Engineer: The surface to be covered belongs to a DUF4406 domain-containing protein from Actinomyces. What does it look like, and what sits on it at the start? The binder is a nanobody, and numbering runs sequentially along each chain, not by an antibody scheme.
Target sequence: MRLYIAGPITGTDDFQAAFSNAAKDLREAGYDVRNPAAISPDAAMEKRRPRDTSWQMWMRVTTAMLATCDGVALLPGWRASRGAMVEADWAEAIGLPVMEIDDWLEERRYA
Starting nanobody: QVQLVESGGGLVQPGRSLRLSCAASGYTFGLFVDAWYRQAPGKQRELVASILWRGVTKYADSVKGRFTISRDNGKNTVYLQMNSLKPEDTAVYYCNVRRGRYWGQGTQVTVSS

In silico complex, binder last:
Amino acid sequence: MRLYIAGPITGTDDFQAAFSNAAKDLREAGYDVRNPAAISPDAAMEKRRPRDTSWQMWMRVTTAMLATCDGVALLPGWRASRGAMVEADWAEAIGLPVMEIDDWLEERRYA
Amino acid sequence: QVQLVESGGGLVQPGRSLRLSCAASGYTFGLFVDAWYRQAPGKQRELVASILWRGVTKYADSVKGRFTISRDNGKNTVYLQMNSLKPEDTAVYYCNVRRGRYWGQGTQVTVSS
Repeated sequence: MRLYIAGPITGTDDFQAAFSNAAKDLREAGYDVRNPAAISPDAAMEKRRPRDTSWQMWMRVTTAMLATCDGVALLPGWRASRGAMVEADWAEAIGLPVMEIDDWLEERRYA
Repeated sequence: QVQLVESGGGLVQPGRSLRLSCAASGYTFGLFVDAWYRQAPGKQRELVASILWRGVTKYADSVKGRFTISRDNGKNTVYLQMNSLKPEDTAVYYCNVRRGRYWGQGTQVTVSS
């Protein structure tokens, strides 16, 4: 089962570590993981349309990654993240399970 | 459009049982964490029980061993079985999905002699 990690990036110090730590925990629990914070900025820039804002470019790139996943794992603070809210709504619309990181870990421990 | 409707509340004596139901329309239970919350007069709303995507259940310490959350996907309904009720369980009970995005109207539970 492949999980996409969603959470705040803008305005969050050390967001890379938060995403990395969550990815590590989920992988150790046996999930396959896609971490959008690990996407190379250079690779993302190759996908940028001339009129994209930075946010639009990143959302297009990360939504393409999300579309390959089976569920969404939410980091703490996700409610304050515009991107995470959009990703959660998109996942719900197509019937994907959406839970916080600790919920995914709990389900693996007691499965 | 999502609607959640709670039922099964009432006035009961201490030690008795109640079963709350939450029926959904416009939403399918089991895609998110489905939960019961309660709010006593003058207190903040608190999580009582949740059921995760694969059915793992979680409970507040104050209700553990007495309350059971369950989900019937065929009826698109979430339940809260409340046993050994105490006066401190008196509250309005709310069904909730998407971690606070959708709420039911609430059902009153009163435990009194």

Analyst: It is a mixed patch of helices, strands and loops. Acidic target residues (Asp89, Glu92, Asp103, Glu106, Glu107) lie among greasy ones such as Trp78, Val98, Met99 and Trp104, with a few basic ones, including Arg79 and Arg108. All three of the nanobody's binding loops touch it. Leu31, Phe32 and Val33 represent CDR1; Leu52 to Val56 and Lys58 represent CDR2; Arg98, Arg99 and Arg101 represent CDR3. Every structure and binding outcome discussed here comes from a prediction model, not from an experiment.

Engineer: The first variant is p.Arg98Gly, in CDR3. What happens?

Analyst: Predicted affinity is about the same, so the starting design remains the current lead. Arg98 forms a salt bridge with the target's Glu92 and lies against it. Glycine has no side chain to do either, and little contact with Glu92 is left. The likely inference is that this one charge pair contributes little in the starting interface.

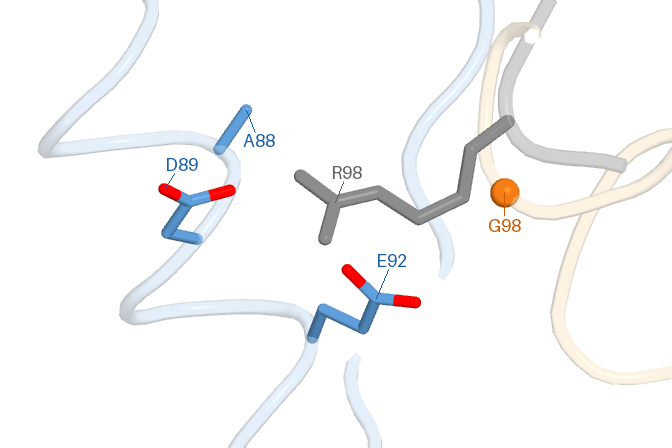
Close-up of p.Arg98Gly, old side chain in gray and new residue in orange, with target residues Ala88, Asp89 and Glu92 in blue. Throughout, dashed lines are the polar contacts of just the one model drawn; a bond that most other predictions lack is treated as absent in the text.

Engineer: Next, p.Phe32Gly + p.Arg54Gly, one substitution in CDR1 and one in CDR2, on the same lead?

Analyst: This variant is expected to be a much stronger binder, and it becomes the current lead. Phe32 gives up its packing against the target's Glu92 and Val98. Arg54 sits near the target's Arg108, a like charge, while its backbone hydrogen-bonds to Glu107; Gly54 keeps that bond. Removing the repulsion may help, but the two changes are not separated. Several contacts elsewhere also disappear, including the salt bridge from Lys58 to Asp103, so the contacts don't account for so large a gain.

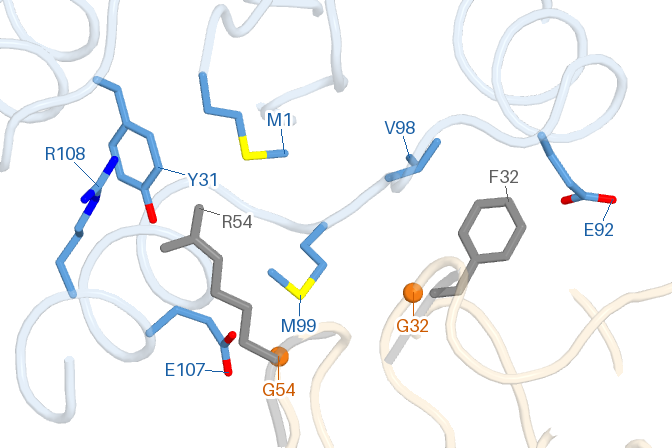
Close-up of p.Phe32Gly + p.Arg54Gly, with target residues Met1, Tyr31, Glu92, Val98, Met99, Glu107 and Arg108.

Engineer: With both glycines in place, what does p.Leu52Arg do in CDR2?

Analyst: It is expected to reduce affinity, so the lead stands. Leu52 nestles among the target's Met99, Asp103, Glu106 and Glu107. Arg52 still touches Met99 and forms salt bridges with Asp103 and Glu106, yet the backbone bond from Val56 to Glu107 is lost. Perhaps the new charge pairs don't repay the loss of a compact, greasy side chain.

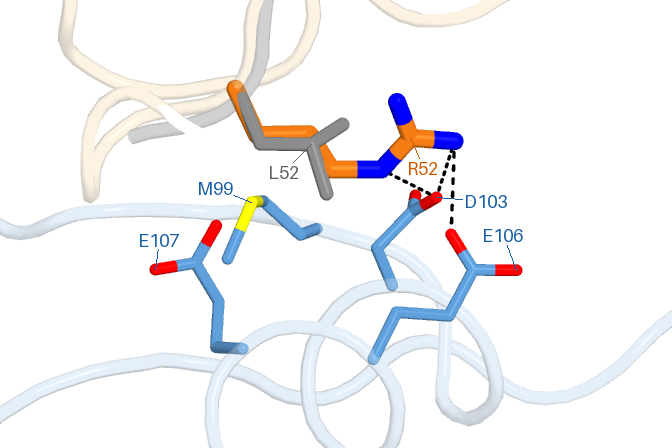
Close-up of p.Leu52Arg, with target residues Met99, Asp103, Glu106 and Glu107.

Engineer: And p.Leu52Phe, at the same position?

Analyst: No real change in affinity is predicted, and the lead is kept. Phe52 rests against the same four target residues as Leu52. In CDR3, Arg98 gains contact with Val98 and Arg101 with Trp78, without a visible benefit. An aromatic ring seems able to stand in for leucine here, presumably because it is also hydrophobic.

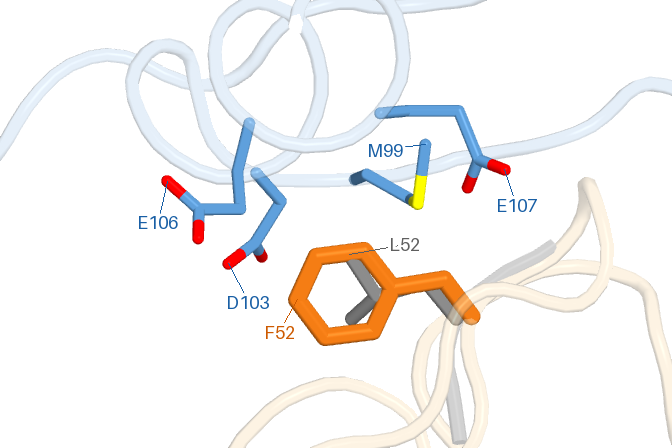
Close-up of p.Leu52Phe beside target residues Met99, Asp103, Glu106 and Glu107.

Engineer: What about p.Val33Leu + p.Gly54Ser, again pairing CDR1 with CDR2?

Analyst: A large loss is predicted, and the lead is unchanged. In the lead, Val33 packs against the target's Met99 and Asp103, while the backbone of Gly54 bonds to Glu107. For the variant, the model settles on no reliable arrangement, so there are no new contacts to interpret. Nor can the blame be assigned: either substitution, or both together, could be responsible.

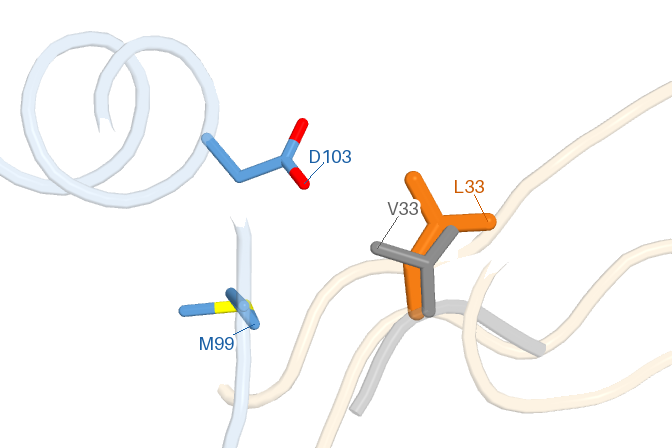
Close-up of p.Val33Leu, with target residues Met99 and Asp103.

Engineer: Turning to CDR3, how does p.Arg101Asn fare?

Analyst: Predicted affinity is higher, and Asn101 is carried forward in the new lead. That is surprising on paper: Arg101 has a salt bridge with the target's Asp89 and packs on Met85, whereas Asn101 only grazes Arg79. Arg98 also drops its salt bridges with Asp89 and Glu92. In return, the backbones of Arg98 and Gly55 bond to Arg79 and Glu107, and Leu31 reaches Glu92. Those gains may outweigh the lost charge pairs, though the contacts don't prove it.

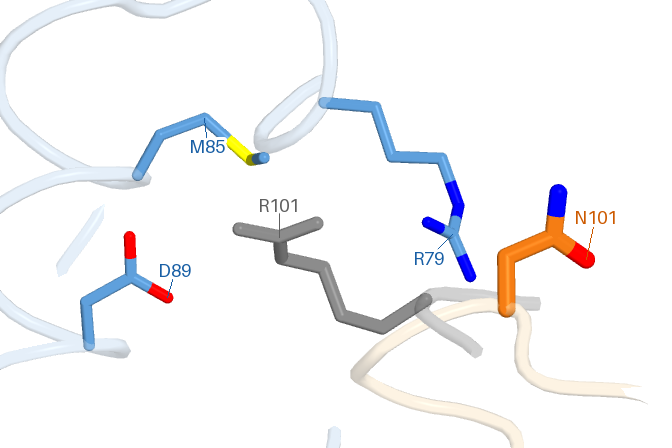
Close-up of p.Arg101Asn, with target residues Arg79, Met85 and Asp89.

Engineer: Now p.Phe29Leu, in CDR1, on that new lead?

Analyst: This one is expected to enhance affinity, and Leu29 joins the lead. Neither Phe29 nor Leu29 holds a steady contact with the target, so any effect must be indirect. The one recorded difference is nearby in CDR1, where Tyr27 gains a hydrogen bond to the target's Glu92. The smaller side chain may let the loop settle differently, but that is only an inference.

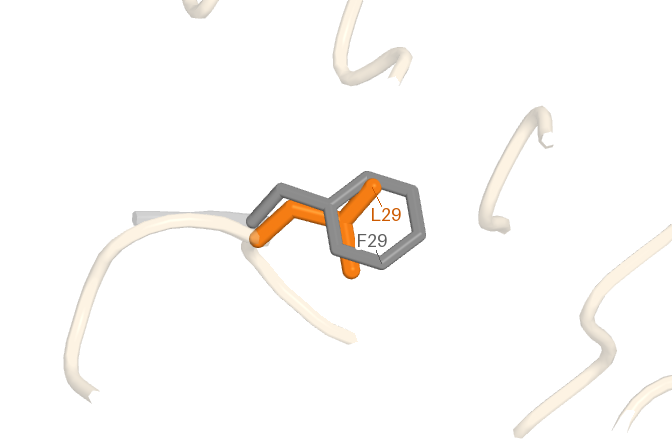
Close-up of p.Phe29Leu, where no target residue is close enough to be drawn.

Engineer: Does p.Lys58Ser, in CDR2, improve on it?

Analyst: No, it is expected to be a weaker binder, and Lys58 stays. Lys58 lies against the target's Glu106; Ser58 has no steady contact at all. Tyr27 also loses its hydrogen bond to Glu92, and Arg99 its packing on Leu74. A long, positively charged side chain plausibly suits this acidic neighbor better than a short, neutral one.

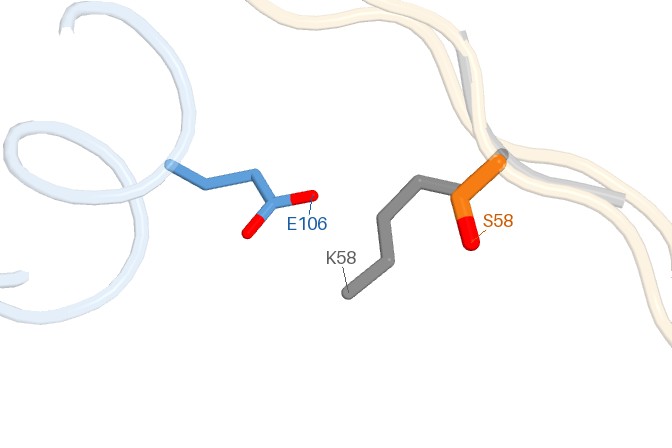
Close-up of p.Lys58Ser, with target residue Glu106.

Engineer: What if the asparagine in CDR3 becomes acidic, as p.Asn101Asp?

Analyst: A loss in affinity is predicted, so Asn101 is retained. Asp101 does gain a salt bridge with the target's Arg79, which Asn101 scarcely touches. Meanwhile Tyr27 gives up both its hydrogen bond to Glu92 and its packing there. One plausible reason is that an added negative charge sits poorly on a surface already rich in acids, even with one arginine to pair with.

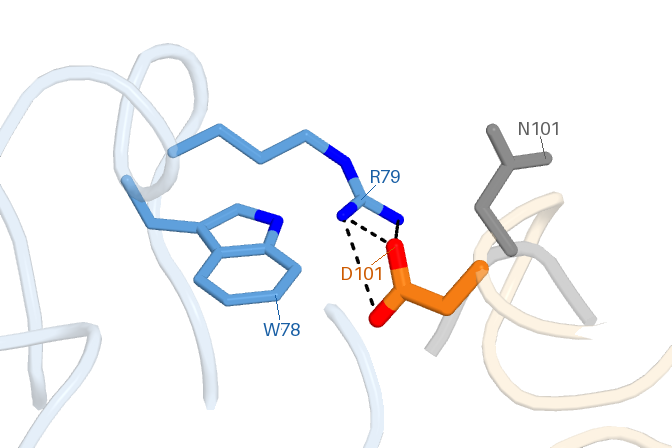
Close-up of p.Asn101Asp, with target residues Trp78 and Arg79.

Engineer: The lead has changed since p.Leu52Arg was first tried. Does it do better now?

Analyst: Predicted affinity is again lower, and Leu52 is kept. Arg52 retains contact with the target's Met99 and Asp103 and forms salt bridges with Asp103 and Glu106, but it no longer packs on Glu107. The repeat supports the earlier inference: at this position, added charge seems a poor exchange for a hydrophobic side chain.

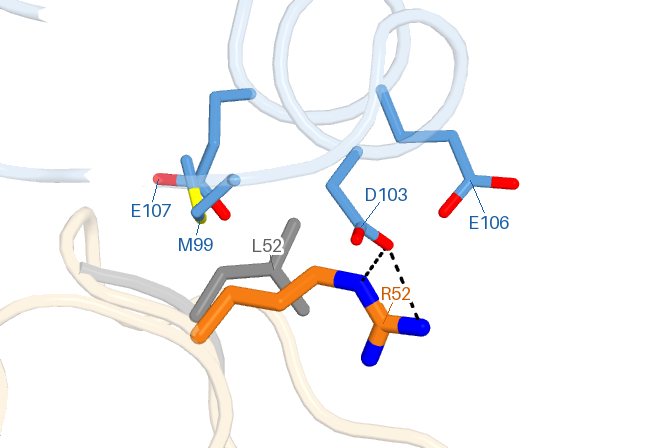
Close-up of p.Leu52Arg on the newer lead, with target residues Met99, Asp103, Glu106 and Glu107.

Engineer: How about p.Arg99Ser, in CDR3?

Analyst: It is expected to reduce affinity greatly, so Arg99 remains. This arginine packs on the target's Leu74, Trp78, Ala88 and Val98 and makes salt bridges with Asp89 and Glu92. Ser99 keeps only the backbone bond to Arg79. Arg98 picks up salt bridges with Asp89 and Glu92, but loses the one with Asp103 and its own backbone bond to Arg79. Serine is probably too short, and lacks the charge, to replace what Arg99 does.

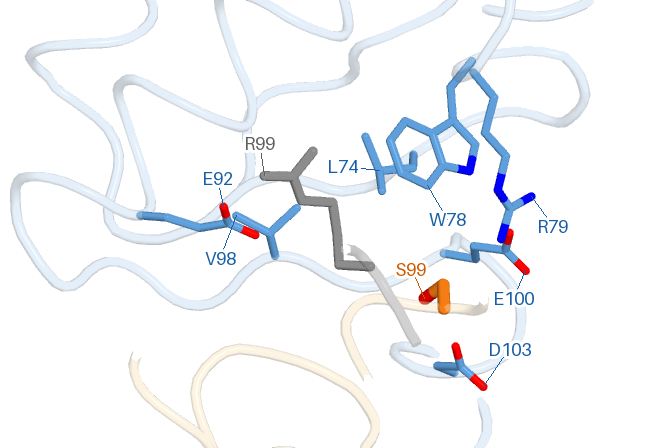
Close-up of p.Arg99Ser, with target residues Leu74, Trp78, Arg79, Glu92, Val98, Glu100 and Asp103.

Engineer: Glu92 is acidic, so what does p.Tyr27Lys do in CDR1?

Analyst: It is expected to be a weaker binder, and the lead is not replaced. Tyr27 both packs on the target's Glu92 and hydrogen-bonds to it; Lys27 offers a salt bridge instead. Elsewhere, the backbones of Arg98 and Arg99 lose their bonds to Arg79. The new charge pair apparently doesn't make up for the aromatic side chain and those lost bonds.

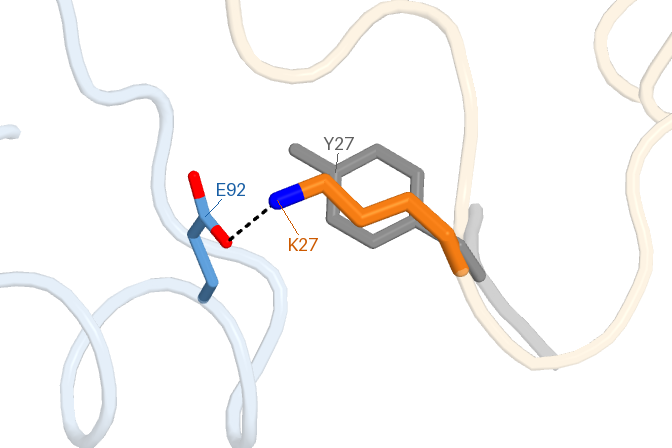
Close-up of p.Tyr27Lys, with target residue Glu92.

Engineer: Next comes p.Gly55Glu + p.Asn101Ser, spanning CDR2 and CDR3?

Analyst: A loss is predicted, and neither substitution is adopted. The backbone of Gly55 bonds to the target's Glu107; Glu55 loses that bond and hardly meets the residue. Position 101 brushes Arg79 before and after. Tyr27 and Arg99 also lose contacts with Glu92 and Leu74. Placing a negative charge near Glu107 is a plausible cause, but the serine's share is unknown.

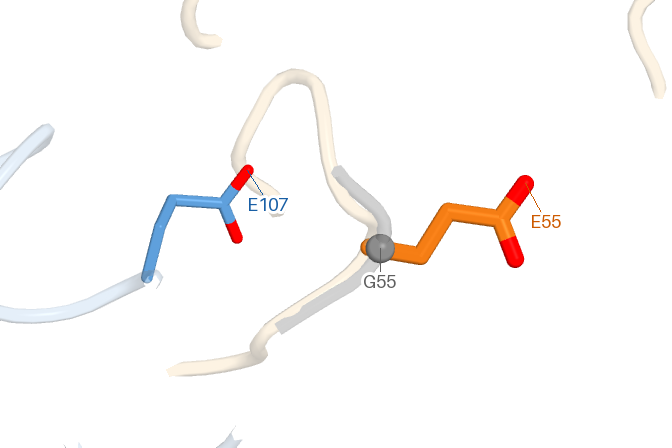
Close-up of p.Gly55Glu, with target residue Glu107.

Engineer: Back at position 52, what about p.Leu52Pro?

Analyst: Predicted affinity is lower, so leucine holds its place. Where Leu52 touches the target's Met99, Asp103, Glu106 and Glu107, Pro52 reaches only Glu107. Proline is hydrophobic too, but it is smaller and more rigid, which may explain why it covers less of this site.

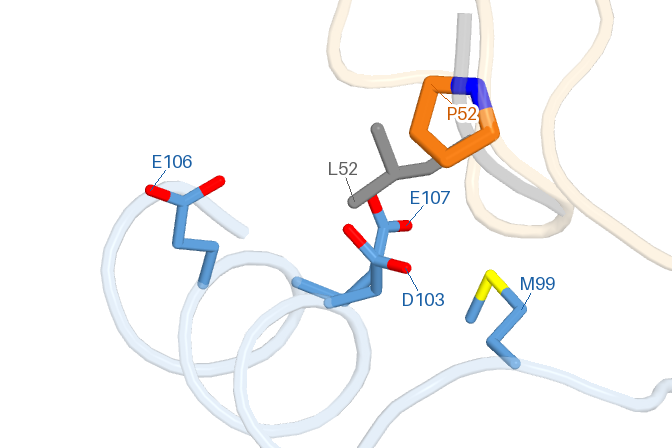
Close-up of p.Leu52Pro, with target residues Met99, Asp103, Glu106 and Glu107.

Engineer: And p.Val56Tyr, also in CDR2?

Analyst: Affinity is predicted to stay level, so the lead carries on with Val56. Tyr56 keeps the backbone bond to the target's Glu107 and the packing on Tyr110, and adds contact with Glu106. Trp53 gains a backbone bond to Glu107, while Leu52 loses its touch on Glu106. These exchanges may roughly cancel out.

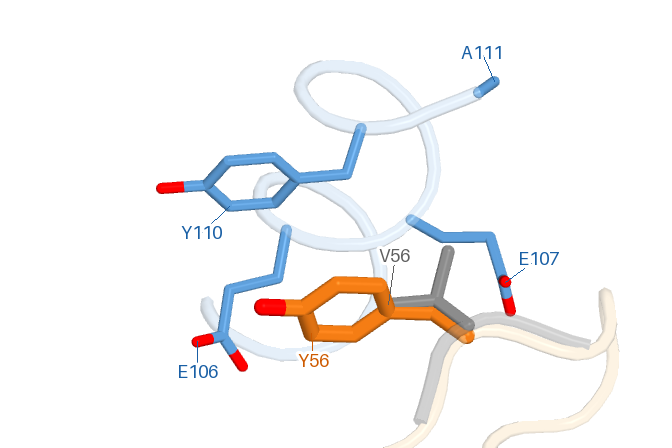
Close-up of p.Val56Tyr, with target residues Glu106, Glu107, Tyr110 and Ala111.

Engineer: What does p.Leu31Val + p.Gly54Phe do, in CDR1 and CDR2?

Analyst: It is expected to be a far weaker binder, and the lead survives intact. Leu31 packs on the target's Glu92 and Gly95, with a backbone-to-backbone bond to Val98; Gly54 supplies its backbone bond to Glu107. The model finds no dependable placement for the variant, so its contacts can't be compared, and the two changes can't be told apart.

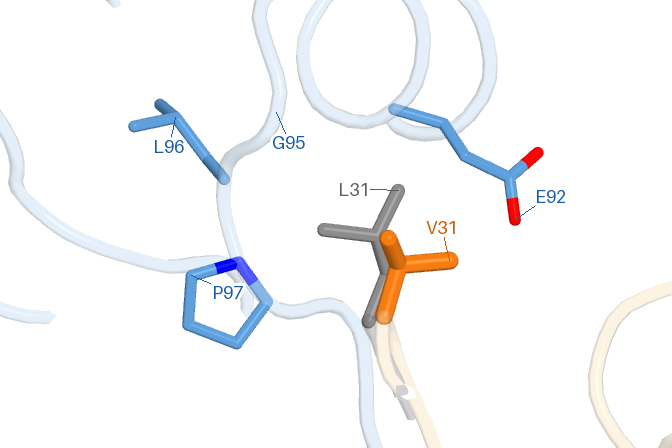
Close-up of p.Leu31Val, with target residues Glu92, Gly95, Leu96 and Pro97.

Engineer: Which design stands at the end?

Analyst: The one carrying p.Phe29Leu, p.Phe32Gly, p.Arg54Gly and p.Arg101Asn. It is predicted to bind far more strongly than the starting design, through a confidently modelled interface. Whether it really binds is unknown.
Final nanobody: QVQLVESGGGLVQPGRSLRLSCAASGYTLGLGVDAWYRQAPGKQRELVASILWGGVTKYADSVKGRFTISRDNGKNTVYLQMNSLKPEDTAVYYCNVRRGNYWGQGTQVTVSS

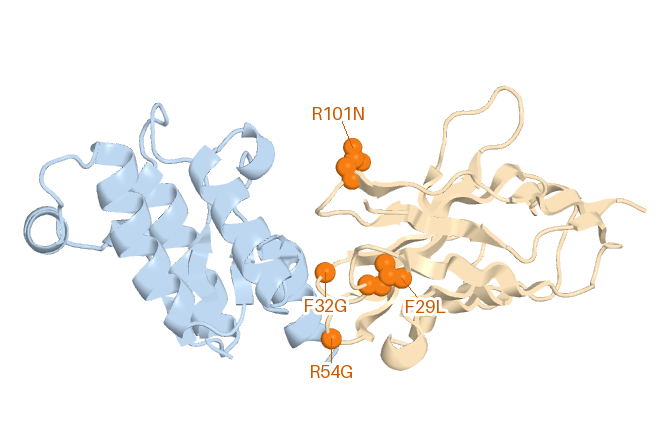
The whole final complex, target in pale blue and nanobody in pale orange, with the side chains that differ from the start as orange spheres.

Engineer: So what does this target want from a binder?

Analyst: The predictions favor a long, positively charged side chain at position 99, where arginine meets both greasy and acidic target residues; its loss to serine is the costliest single substitution. Position 52 favors a hydrophobic side chain that fills the site: leucine and phenylalanine do equally well, while proline and arginine do worse. Tyrosine is preferred to lysine at 27, and lysine to serine at 58. Position 56 accepts valine or tyrosine.

At 101, asparagine is favored over arginine and aspartate; serine was tried only alongside p.Gly55Glu. Leucine is favored over phenylalanine at 29, despite having no steady contact. Glycines at 32 and 54 arrive together with a large predicted gain, so their shares are unknown. Keeping Gly54 and Gly55, Leu31 and Val33 is the cautious choice, since changes there fare badly but only in pairs. Arg98 could be lost without penalty in the starting design, though that was not retested after its contacts shifted.

The main thing to avoid is counting charge pairs. The surface is acidic, yet new salt bridges at 27, 52 and 101 all accompany predicted losses. Positive charge seems to help where it also fits, as at 99 and 58, not wherever an acid is near.